# Side-chain replacements in a minibinder against a Halorubrum glycosyltransferase

The target was a glycosyltransferase from Halorubrum ezzemoulense, possibly a single domain of it. The site was largely helical, with nonpolar side chains bordered by polar and charged ones. All structures and binding effects described here were computed, not measured.

Target sequence: MIFVTIGATKPFNRLVSSMNDIAVEVDQKVIIQVGESSIKPTNAEWFEFCSPEEHSSYISDADLVVSHAGTGTILKAIQVESKIVLFPRLSEKNEARNNHQVEQSRTWNDLLDLPVAFDKDDLRSFVMNPSDLPDTSRGNSNKIVEEMQKQLESIL

Starting binder: SIREAILIYYLAYQQIKKGGGDEFPEKAIKKLAKMEKEEKDPEYKESIKEKLDHLKDFFEEVKAKRNQ

A model of the two together, with the target as the first chain:
Amino acid sequence: MIFVTIGATKPFNRLVSSMNDIAVEVDQKVIIQVGESSIKPTNAEWFEFCSPEEHSSYISDADLVVSHAGTGTILKAIQVESKIVLFPRLSEKNEARNNHQVEQSRTWNDLLDLPVAFDKDDLRSFVMNPSDLPDTSRGNSNKIVEEMQKQLESIL
Amino acid sequence: SIREAILIYYLAYQQIKKGGGDEFPEKAIKKLAKMEKEEKDPEYKESIKEKLDHLKDFFEEVKAKRNQ
Repeated sequence: MIFVTIGATKPFNRLVSSMNDIAVEVDQKVIIQVGESSIKPTNAEWFEFCSPEEHSSYISDADLVVSHAGTGTILKAIQVESKIVLFPRLSEKNEARNNHQVEQSRTWNDLLDLPVAFDKDDLRSFVMNPSDLPDTSRGNSNKIVEEMQKQLESIL
Repeated sequence: SIREAILIYYLAYQQIKKGGGDEFPEKAIKKLAKMEKEEKDPEYKESIKEKLDHLKDFFEEVKAKRNQ
């Protein structure tokens, strides 16, 4: 099962429509949390909102999470060691006030190799090849942890 | 910066998960709290707060399990 989430409140029609189109191309069940988005998927199961416990269960049960680059979903995916693709909201498309999700996505990609998609073609490439994607446990390697510790020592 | 918040969060999270003692997680929580308080942009501030809250909740959960 592929779980797609845009978070709880702000519309994200670009992610919803992109994954609705991709849903006809995959064999796996696609479930899309649409939140306040105006688009209702025709090629996937969807819902608007769920409890925090249900949201956590979707993340842990998914073979792949496709998500806006919100902190809550990212940290949950790390905690349960699920595969995640980040699709950041863009300020130039009026999806957010600033590009903080882009900055967060690029940081997680730099540190943990989390895949970041900026358009539907990027999403399709990742979703169609999920075995090539790193899972979030990859950041547990001693080399990556040691490198992060060196950077943190210069801060502290 | 968002990079610093992520580094502090992730290293503290890994130490808590591995049972590496409480001193660094406590320092990380204090640092994230200061960063959140000083951040003026509402979206960056909320992002730091979410990391802080997640780390605090995880730390308390792990500590509670040690005492069972």

The binder had 68 residues in three helices. Helix 1 crossed the target's Trp108, Leu111 and Met148, helix 2 reached its C-terminal end, and helix 3 lay beside its Thr71, Leu75 and His100. Each mutant was built from and compared with the working design, the best so far. All replacements were in the binder.

## 1. Positions 9, 14 and 44

Tyr9Trp/Gln14Arg/Tyr44Leu raised computed binding. In helix 1, Trp9 kept tyrosine's contacts with target Leu75 and Trp108 and added Ile78, while Arg14 reached target Val145. In helix 3, Leu44 gave up tyrosine's packing and its hydrogen bond to target Glu103, only grazing His100. The larger indole plausibly covered more nonpolar surface, although its contribution was not isolated. This mutant became the working design.

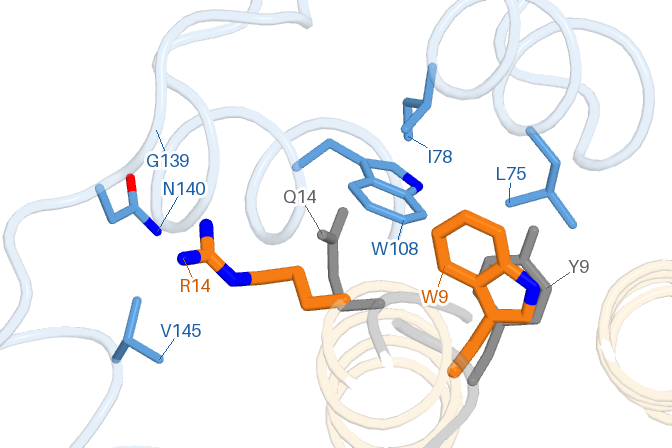
Tyr9Trp and Gln14Arg near target Leu75, Ile78, Trp108 and Val145, with old side chains gray, new ones orange and target residues blue. Dashes in these pictures mark polar contacts in a single prediction; the discussion ignores those that don't recur across predictions.

## 2. Positions 7, 31 and 62

With Leu7Glu/Lys31Met/Val62Ala, computed binding stayed about level. Glu7 retained leucine's contact with target Met148 but lost Leu111. Met31, in helix 2, rested on target Leu156 as lysine had, and position 62 remained off the interface. The replacements were not kept.

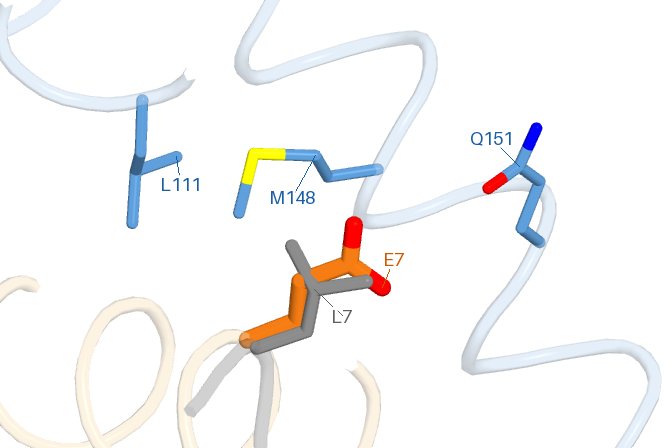
Leu7Glu beside target Leu111, Met148 and Gln151.

## 3. Positions 4, 11 and 51

Glu4Lys/Leu11Trp/Lys51Ala made little difference to computed binding and was set aside. Lys4 lost contact with target Ile155, and Trp11 kept Met148 and Leu152 but not Gln149. Ala51 could not form lysine's hydrogen bonds to target Thr71 and Gln104, suggesting that these were dispensable or that their loss was offset.

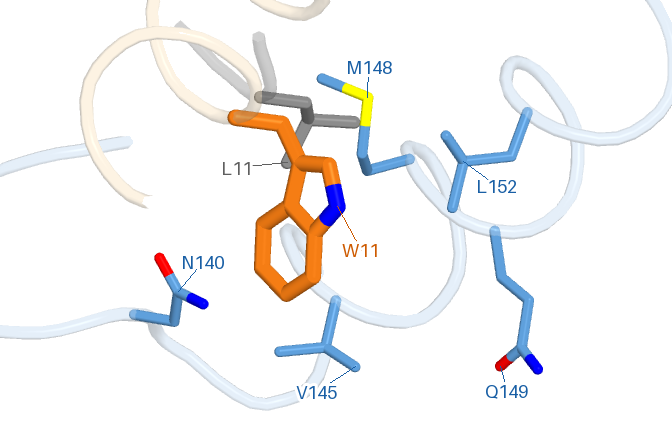
Leu11Trp among target Met148, Gln149 and Leu152.

## 4. Positions 4, 11 and 43

Computed binding held steady with Glu4Gln/Leu11Phe/Glu43Lys, leaving the working design in place. Gln4 still touched target Ile155, and Phe11 added Leu111 and Val145 to leucine's partners. Reversing the charge at position 43 removed a salt bridge to target Lys10. The extra packing may have balanced that loss, or neither mattered much.

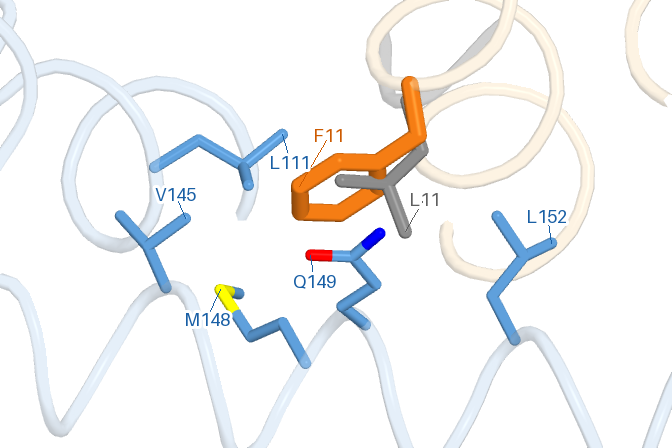
Leu11Phe with target Leu111, Val145, Met148, Gln149 and Leu152.

## 5. Positions 10, 31 and 47

Tyr10Met/Lys31Val/Ser47Val sent computed binding sharply down and was discarded. Previously, Tyr10 had touched target Leu112, Lys31 had touched Leu156, and Ser47 had hydrogen-bonded to Thr71. Valine lacks serine's hydroxyl and is less favorable in helices than lysine, but the mutant could not be placed reliably on the target, so the cause remained uncertain.

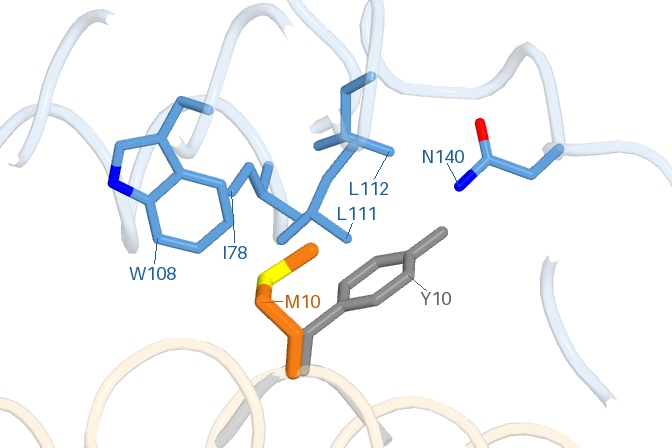
Tyr10Met, laid onto the earlier design's pose, near target Trp108, Leu111 and Leu112.

## 6. Positions 4, 6 and 24

Glu4Leu/Ile6Pro/Phe24Ile also brought computed binding far down. No dependable binding geometry emerged. Ile6 had sat against target Gln104, Thr107 and Trp108, Glu4 against Ile155, and Phe24 against Leu152 and Leu156. Proline cannot donate a backbone hydrogen bond and may have distorted helix 1. The mutant was dropped.

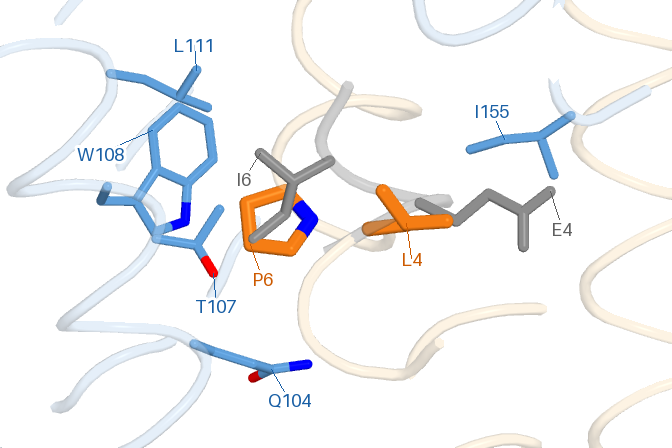
Ile6Pro and Glu4Leu with target Gln104, Thr107, Trp108 and Ile155.

## 7. Positions 7, 10 and 54

Computed binding went up with Leu7Glu/Tyr10Leu/His54Phe. Glu7 again kept only target Met148, but Leu10 now engaged Leu111 as well as tyrosine's partner, Leu112. In helix 3, Phe54 retained target Leu75 and packed against Gln79, to which histidine had hydrogen-bonded. Because Leu7Glu had brought no gain in mutant 2, the nonpolar side chains at 10 and 54 were the likelier contributors. All three were carried into the new working design.

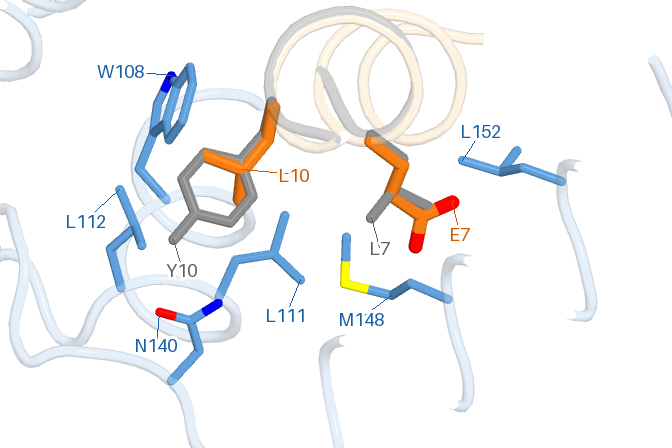
Leu7Glu and Tyr10Leu near target Leu111, Leu112 and Met148.

## 8. Positions 14, 31 and 50

Arg14Gly/Lys31Glu/Glu50Arg caused a large drop in computed binding and was rejected. Arg14 had only brushed target Leu112 and Ser137, while Lys31 had rested on Leu156 and Glu50 on Thr71. Glycine may have loosened helix 1, and the charge reversals could have disturbed the binder's electrostatics. The modelled complex was too uncertain to distinguish these possibilities.

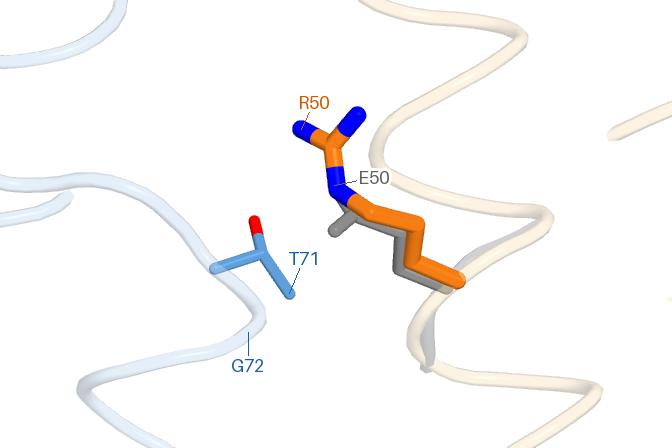
Glu50Arg, laid onto the earlier design's pose, beside target Thr71 and Gly72.

## 9. Positions 2, 7 and 50

For Ile2Arg/Glu7Lys/Glu50Asn, computed binding fell steeply. Arg2 kept isoleucine's partners and added a hydrogen bond to target His100. Lys7 exchanged target Met148 for Leu111, Leu152 and a hydrogen bond to Gln151, while Asn50 stayed on Thr71. These contacts did not explain the decline, though placing charges against nonpolar surface can carry a desolvation cost. None was retained.

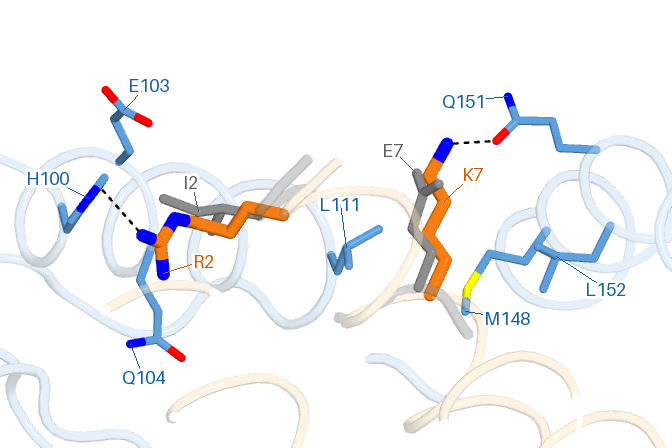
Ile2Arg and Glu7Lys with target His100, Glu103, Gln104, Leu111, Gln151 and Leu152.

## 10. Positions 7, 44 and 54

Glu7Met/Leu44Met/Phe54Trp lowered computed binding. Met7 added target Leu111 and Leu152, while Met44 and Trp54 kept their predecessors' partners. However, the binder's Leu10 lost Leu111 and its Lys51 lost Leu75. The longer or bulkier side chains may have displaced neighboring contacts. The working design stood.

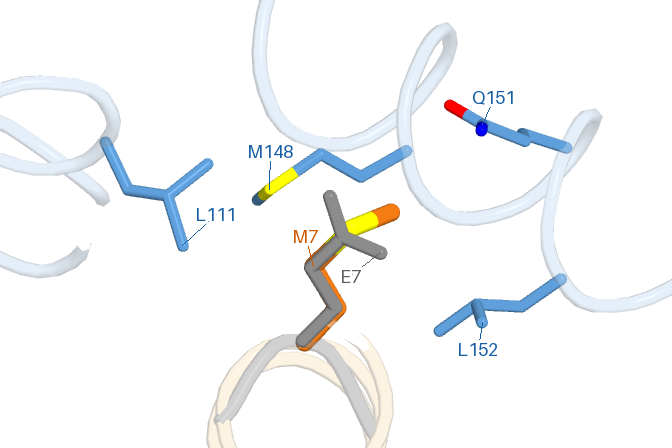
Glu7Met among target Leu111, Met148 and Leu152.

## 11. Positions 6, 10 and 13

Computed binding went down with Ile6Asn/Leu10Tyr/Tyr13Asp, which was not adopted. Asn6 hydrogen-bonded to target Gln104 but presented an amide to Trp108 in place of isoleucine's hydrocarbon. Tyr10 lost target Leu111 while reaching Ile78 and Met148, and Asp13 left Ile78 for a hydrogen bond to Gln79. The new polar interactions apparently did not repay the lost nonpolar packing.

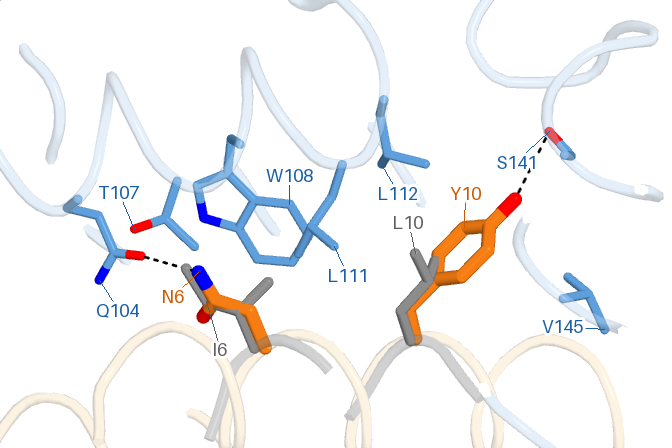
Leu10Tyr and Ile6Asn near target Gln104, Trp108, Leu111 and Leu112.

## 12. Positions 9, 14 and 41

Trp9Phe/Arg14Gln/Asp41Thr reduced computed binding and was not kept. Phe9 held target Leu75 but lost Ile78 and Trp108. Position 14 and loop position 41 made only glancing contacts before and after. The smaller ring was thus a plausible cause, although the binder's Glu43 also lost its salt bridge to target Lys10.

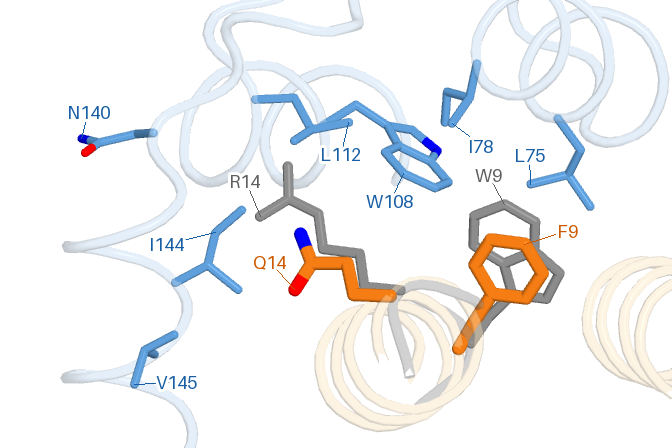
Trp9Phe and Arg14Gln near target Leu75, Ile78, Trp108 and Ile144.

## 13. Positions 3, 9 and 11

Arg3Leu/Trp9Phe/Leu11Met drove computed binding far down. Leu3 lost arginine's salt bridge to target Asp110 and most of its contact with Thr107, and Phe9 again failed to reach Ile78. Met11 added target Val145 and Leu152, evidently without compensating. The decline exceeded that of the previous Phe9 mutant, hinting at a role for Arg3. The mutant was discarded.

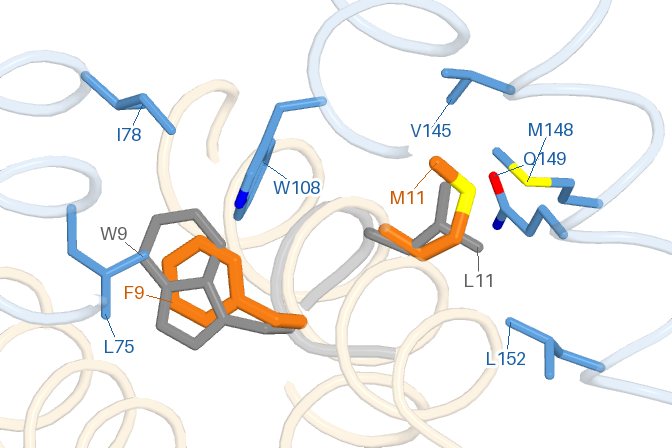
Leu11Met and Trp9Phe with target Leu75, Ile78, Trp108, Val145, Met148 and Leu152.

## 14. Positions 11, 15 and 17

Leu11Phe/Gln15Phe/Lys17Asp left computed binding essentially unchanged and was not carried forward. Phe11 traded target Gln149 for Leu152, and Phe15 settled against Val145 and Gln149, where glutamine had made little contact. Asp17 forfeited the salt bridge to target Glu81. As in mutant 4, added aromatic packing combined with a lost ion pair gave no net gain.

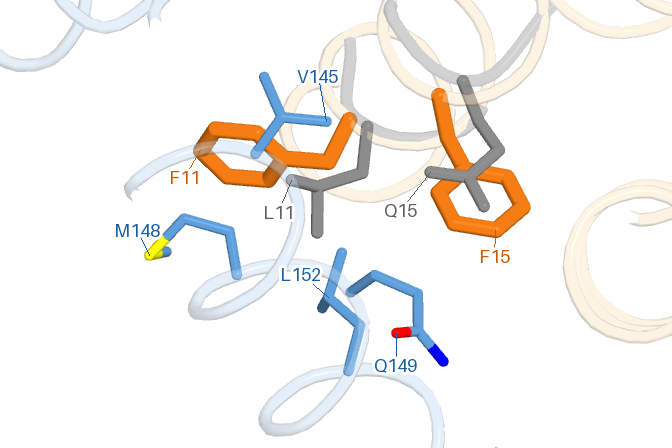
Leu11Phe and Gln15Phe against target Val145, Met148, Gln149 and Leu152.

## 15. Positions 3, 8 and 50

A large fall in computed binding followed Arg3Asn/Ile8Tyr/Glu50Tyr. Asn3 hydrogen-bonded to target Thr107 but lacked the charge to pair with Asp110. Tyr8 made firmer contact with target Leu152, and Tyr50 spread from Thr71 onto Gly72 and Leu75. The binder shifted, and its Lys51 lost Leu75 and Gln104, possibly because the new rings crowded the interface. The working design was retained.

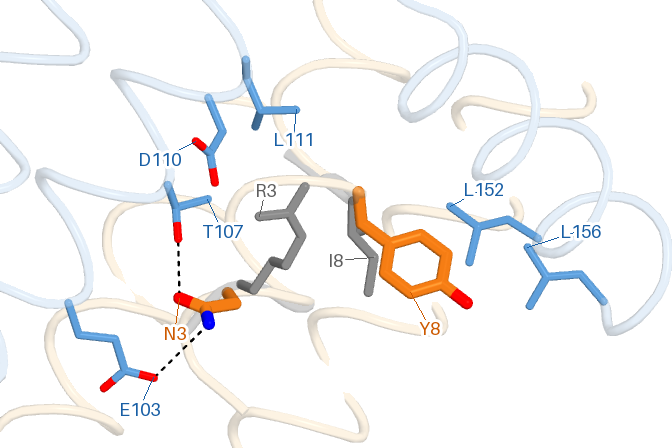
Arg3Asn and Ile8Tyr near target Thr107, Asp110 and Leu152.

## 16. Positions 2, 24 and 28

Ile2Val/Phe24Leu/Ala28Val had no clear effect on computed binding and was set aside. The shorter Val2 lost target His100 but kept Glu103 and Gln104. In helix 2, positions 24 and 28 had little or no target contact in either form, which probably explained why conservative replacements were tolerated.

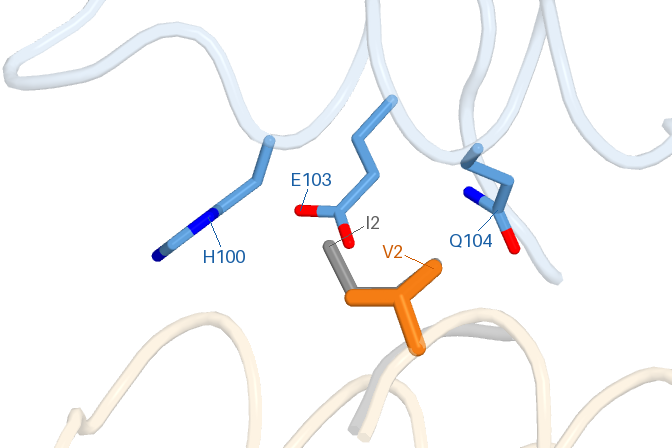
Ile2Val beside target His100, Glu103 and Gln104.

## 17. Positions 6, 31 and 44

Computed binding dropped substantially with Ile6Arg/Lys31Trp/Leu44His, which was rejected. Arg6 and His44 kept the earlier contacts and added hydrogen bonds to target Gln104 and His100, respectively, while Trp31 added Ile155. However, the binder's Ile2 lost Glu103 and Gln104. A long, charged side chain may have fitted poorly in the space that Ile6 had filled.

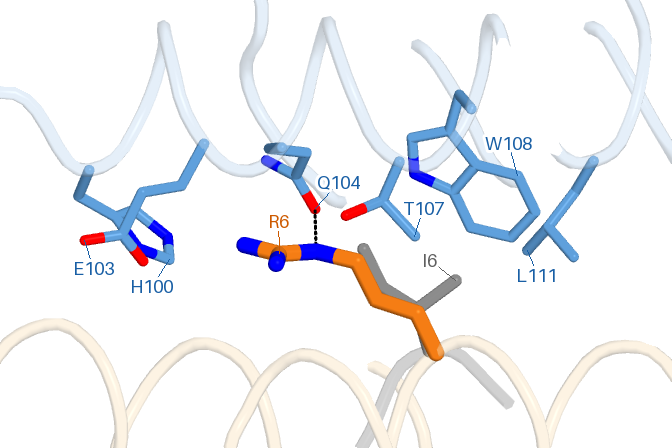
Ile6Arg among target Gln104, Thr107 and Trp108.

## 18. Positions 6, 10 and 43

Ile6Glu/Leu10Ala/Glu43Asp took computed binding sharply down. Glu6 kept isoleucine's partners and hydrogen-bonded to target Trp108, while Ala10 lost Leu112 and scarcely reached Leu111. Asp43 formed a salt bridge with target Arg97 instead of Lys10. Partly burying a carboxylate while removing adjacent nonpolar packing was a likely cost. The replacements were dropped.

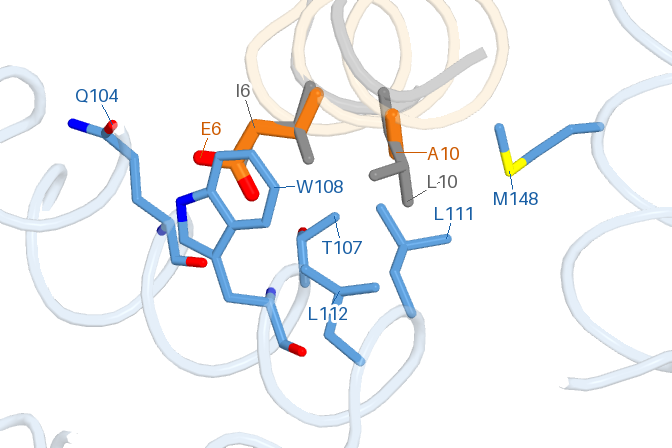
Ile6Glu and Leu10Ala near target Gln104, Trp108, Leu111 and Leu112.

## 19. Positions 7, 11 and 58

With Glu7Gln/Leu11Gln/Phe58Tyr, computed binding remained about the same. Gln7 only skimmed target Met148 and its neighbors, Gln11 exchanged Met148 for Leu152, and position 58 stayed in marginal contact with Gln79. Close packing on Met148 therefore appeared nonessential. The working design did not change.

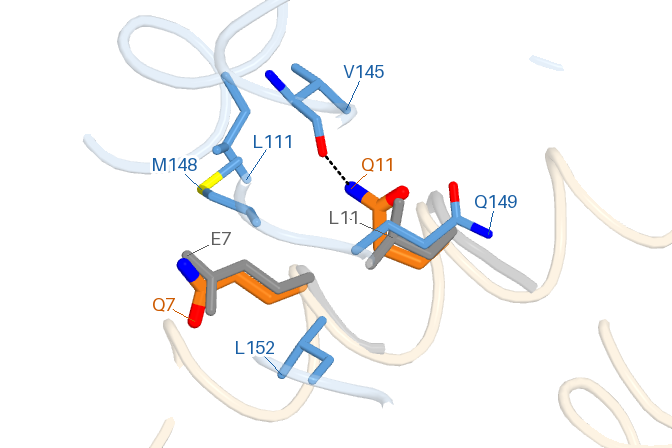
Leu11Gln and Glu7Gln near target Met148, Gln149 and Leu152.

## The final design and what the predictions favor

Mutant 7 was the best design overall, carrying Leu7Glu/Tyr9Trp/Tyr10Leu/Gln14Arg/Tyr44Leu/His54Phe. Its computed binding was far above that of the starting binder, and its interface was predicted with confidence.

Final binder: SIREAIEIWLLAYRQIKKGGGDEFPEKAIKKLAKMEKEEKDPELKESIKEKLDFLKDFFEEVKAKRNQ

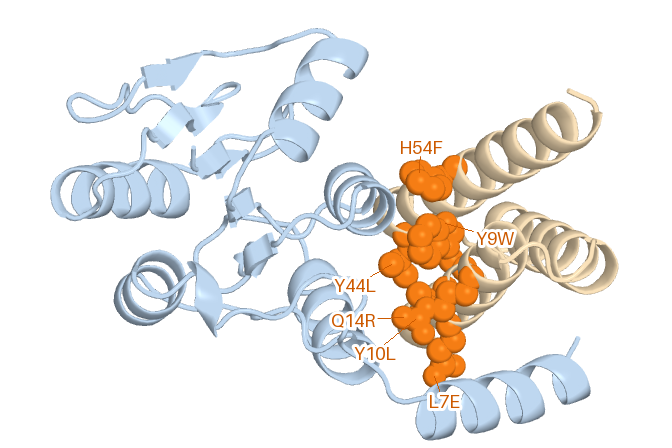
The whole final complex, with the target pale blue, the binder pale orange and side chains that differ from the start as orange spheres.

Because replacements were always combined, preferences at single positions remained inferences. The predictions favored a nonpolar face on binder helix 1: isoleucine at 6 against target Trp108, tryptophan at 9 spanning Leu75, Ile78 and Trp108, and leucine at 10 against Leu111 and Leu112. They also favored arginine at 3, paired with target Asp110. On helix 3, they favored phenylalanine at 54 over target Leu75 and Gln79, leucine at 44 beside His100, and glutamate at 50 beside Thr71.

Binder position 11 tolerated aromatic and polar side chains, and the salt bridges from positions 17 and 43 could be lost without a net predicted penalty. The predictions argued against polar or charged residues at 6, a smaller ring at 9, alanine at 10, loss of the charge at 3, and proline or glycine within helix 1. New hydrogen bonds did not appear to make up for a disturbed nonpolar fit.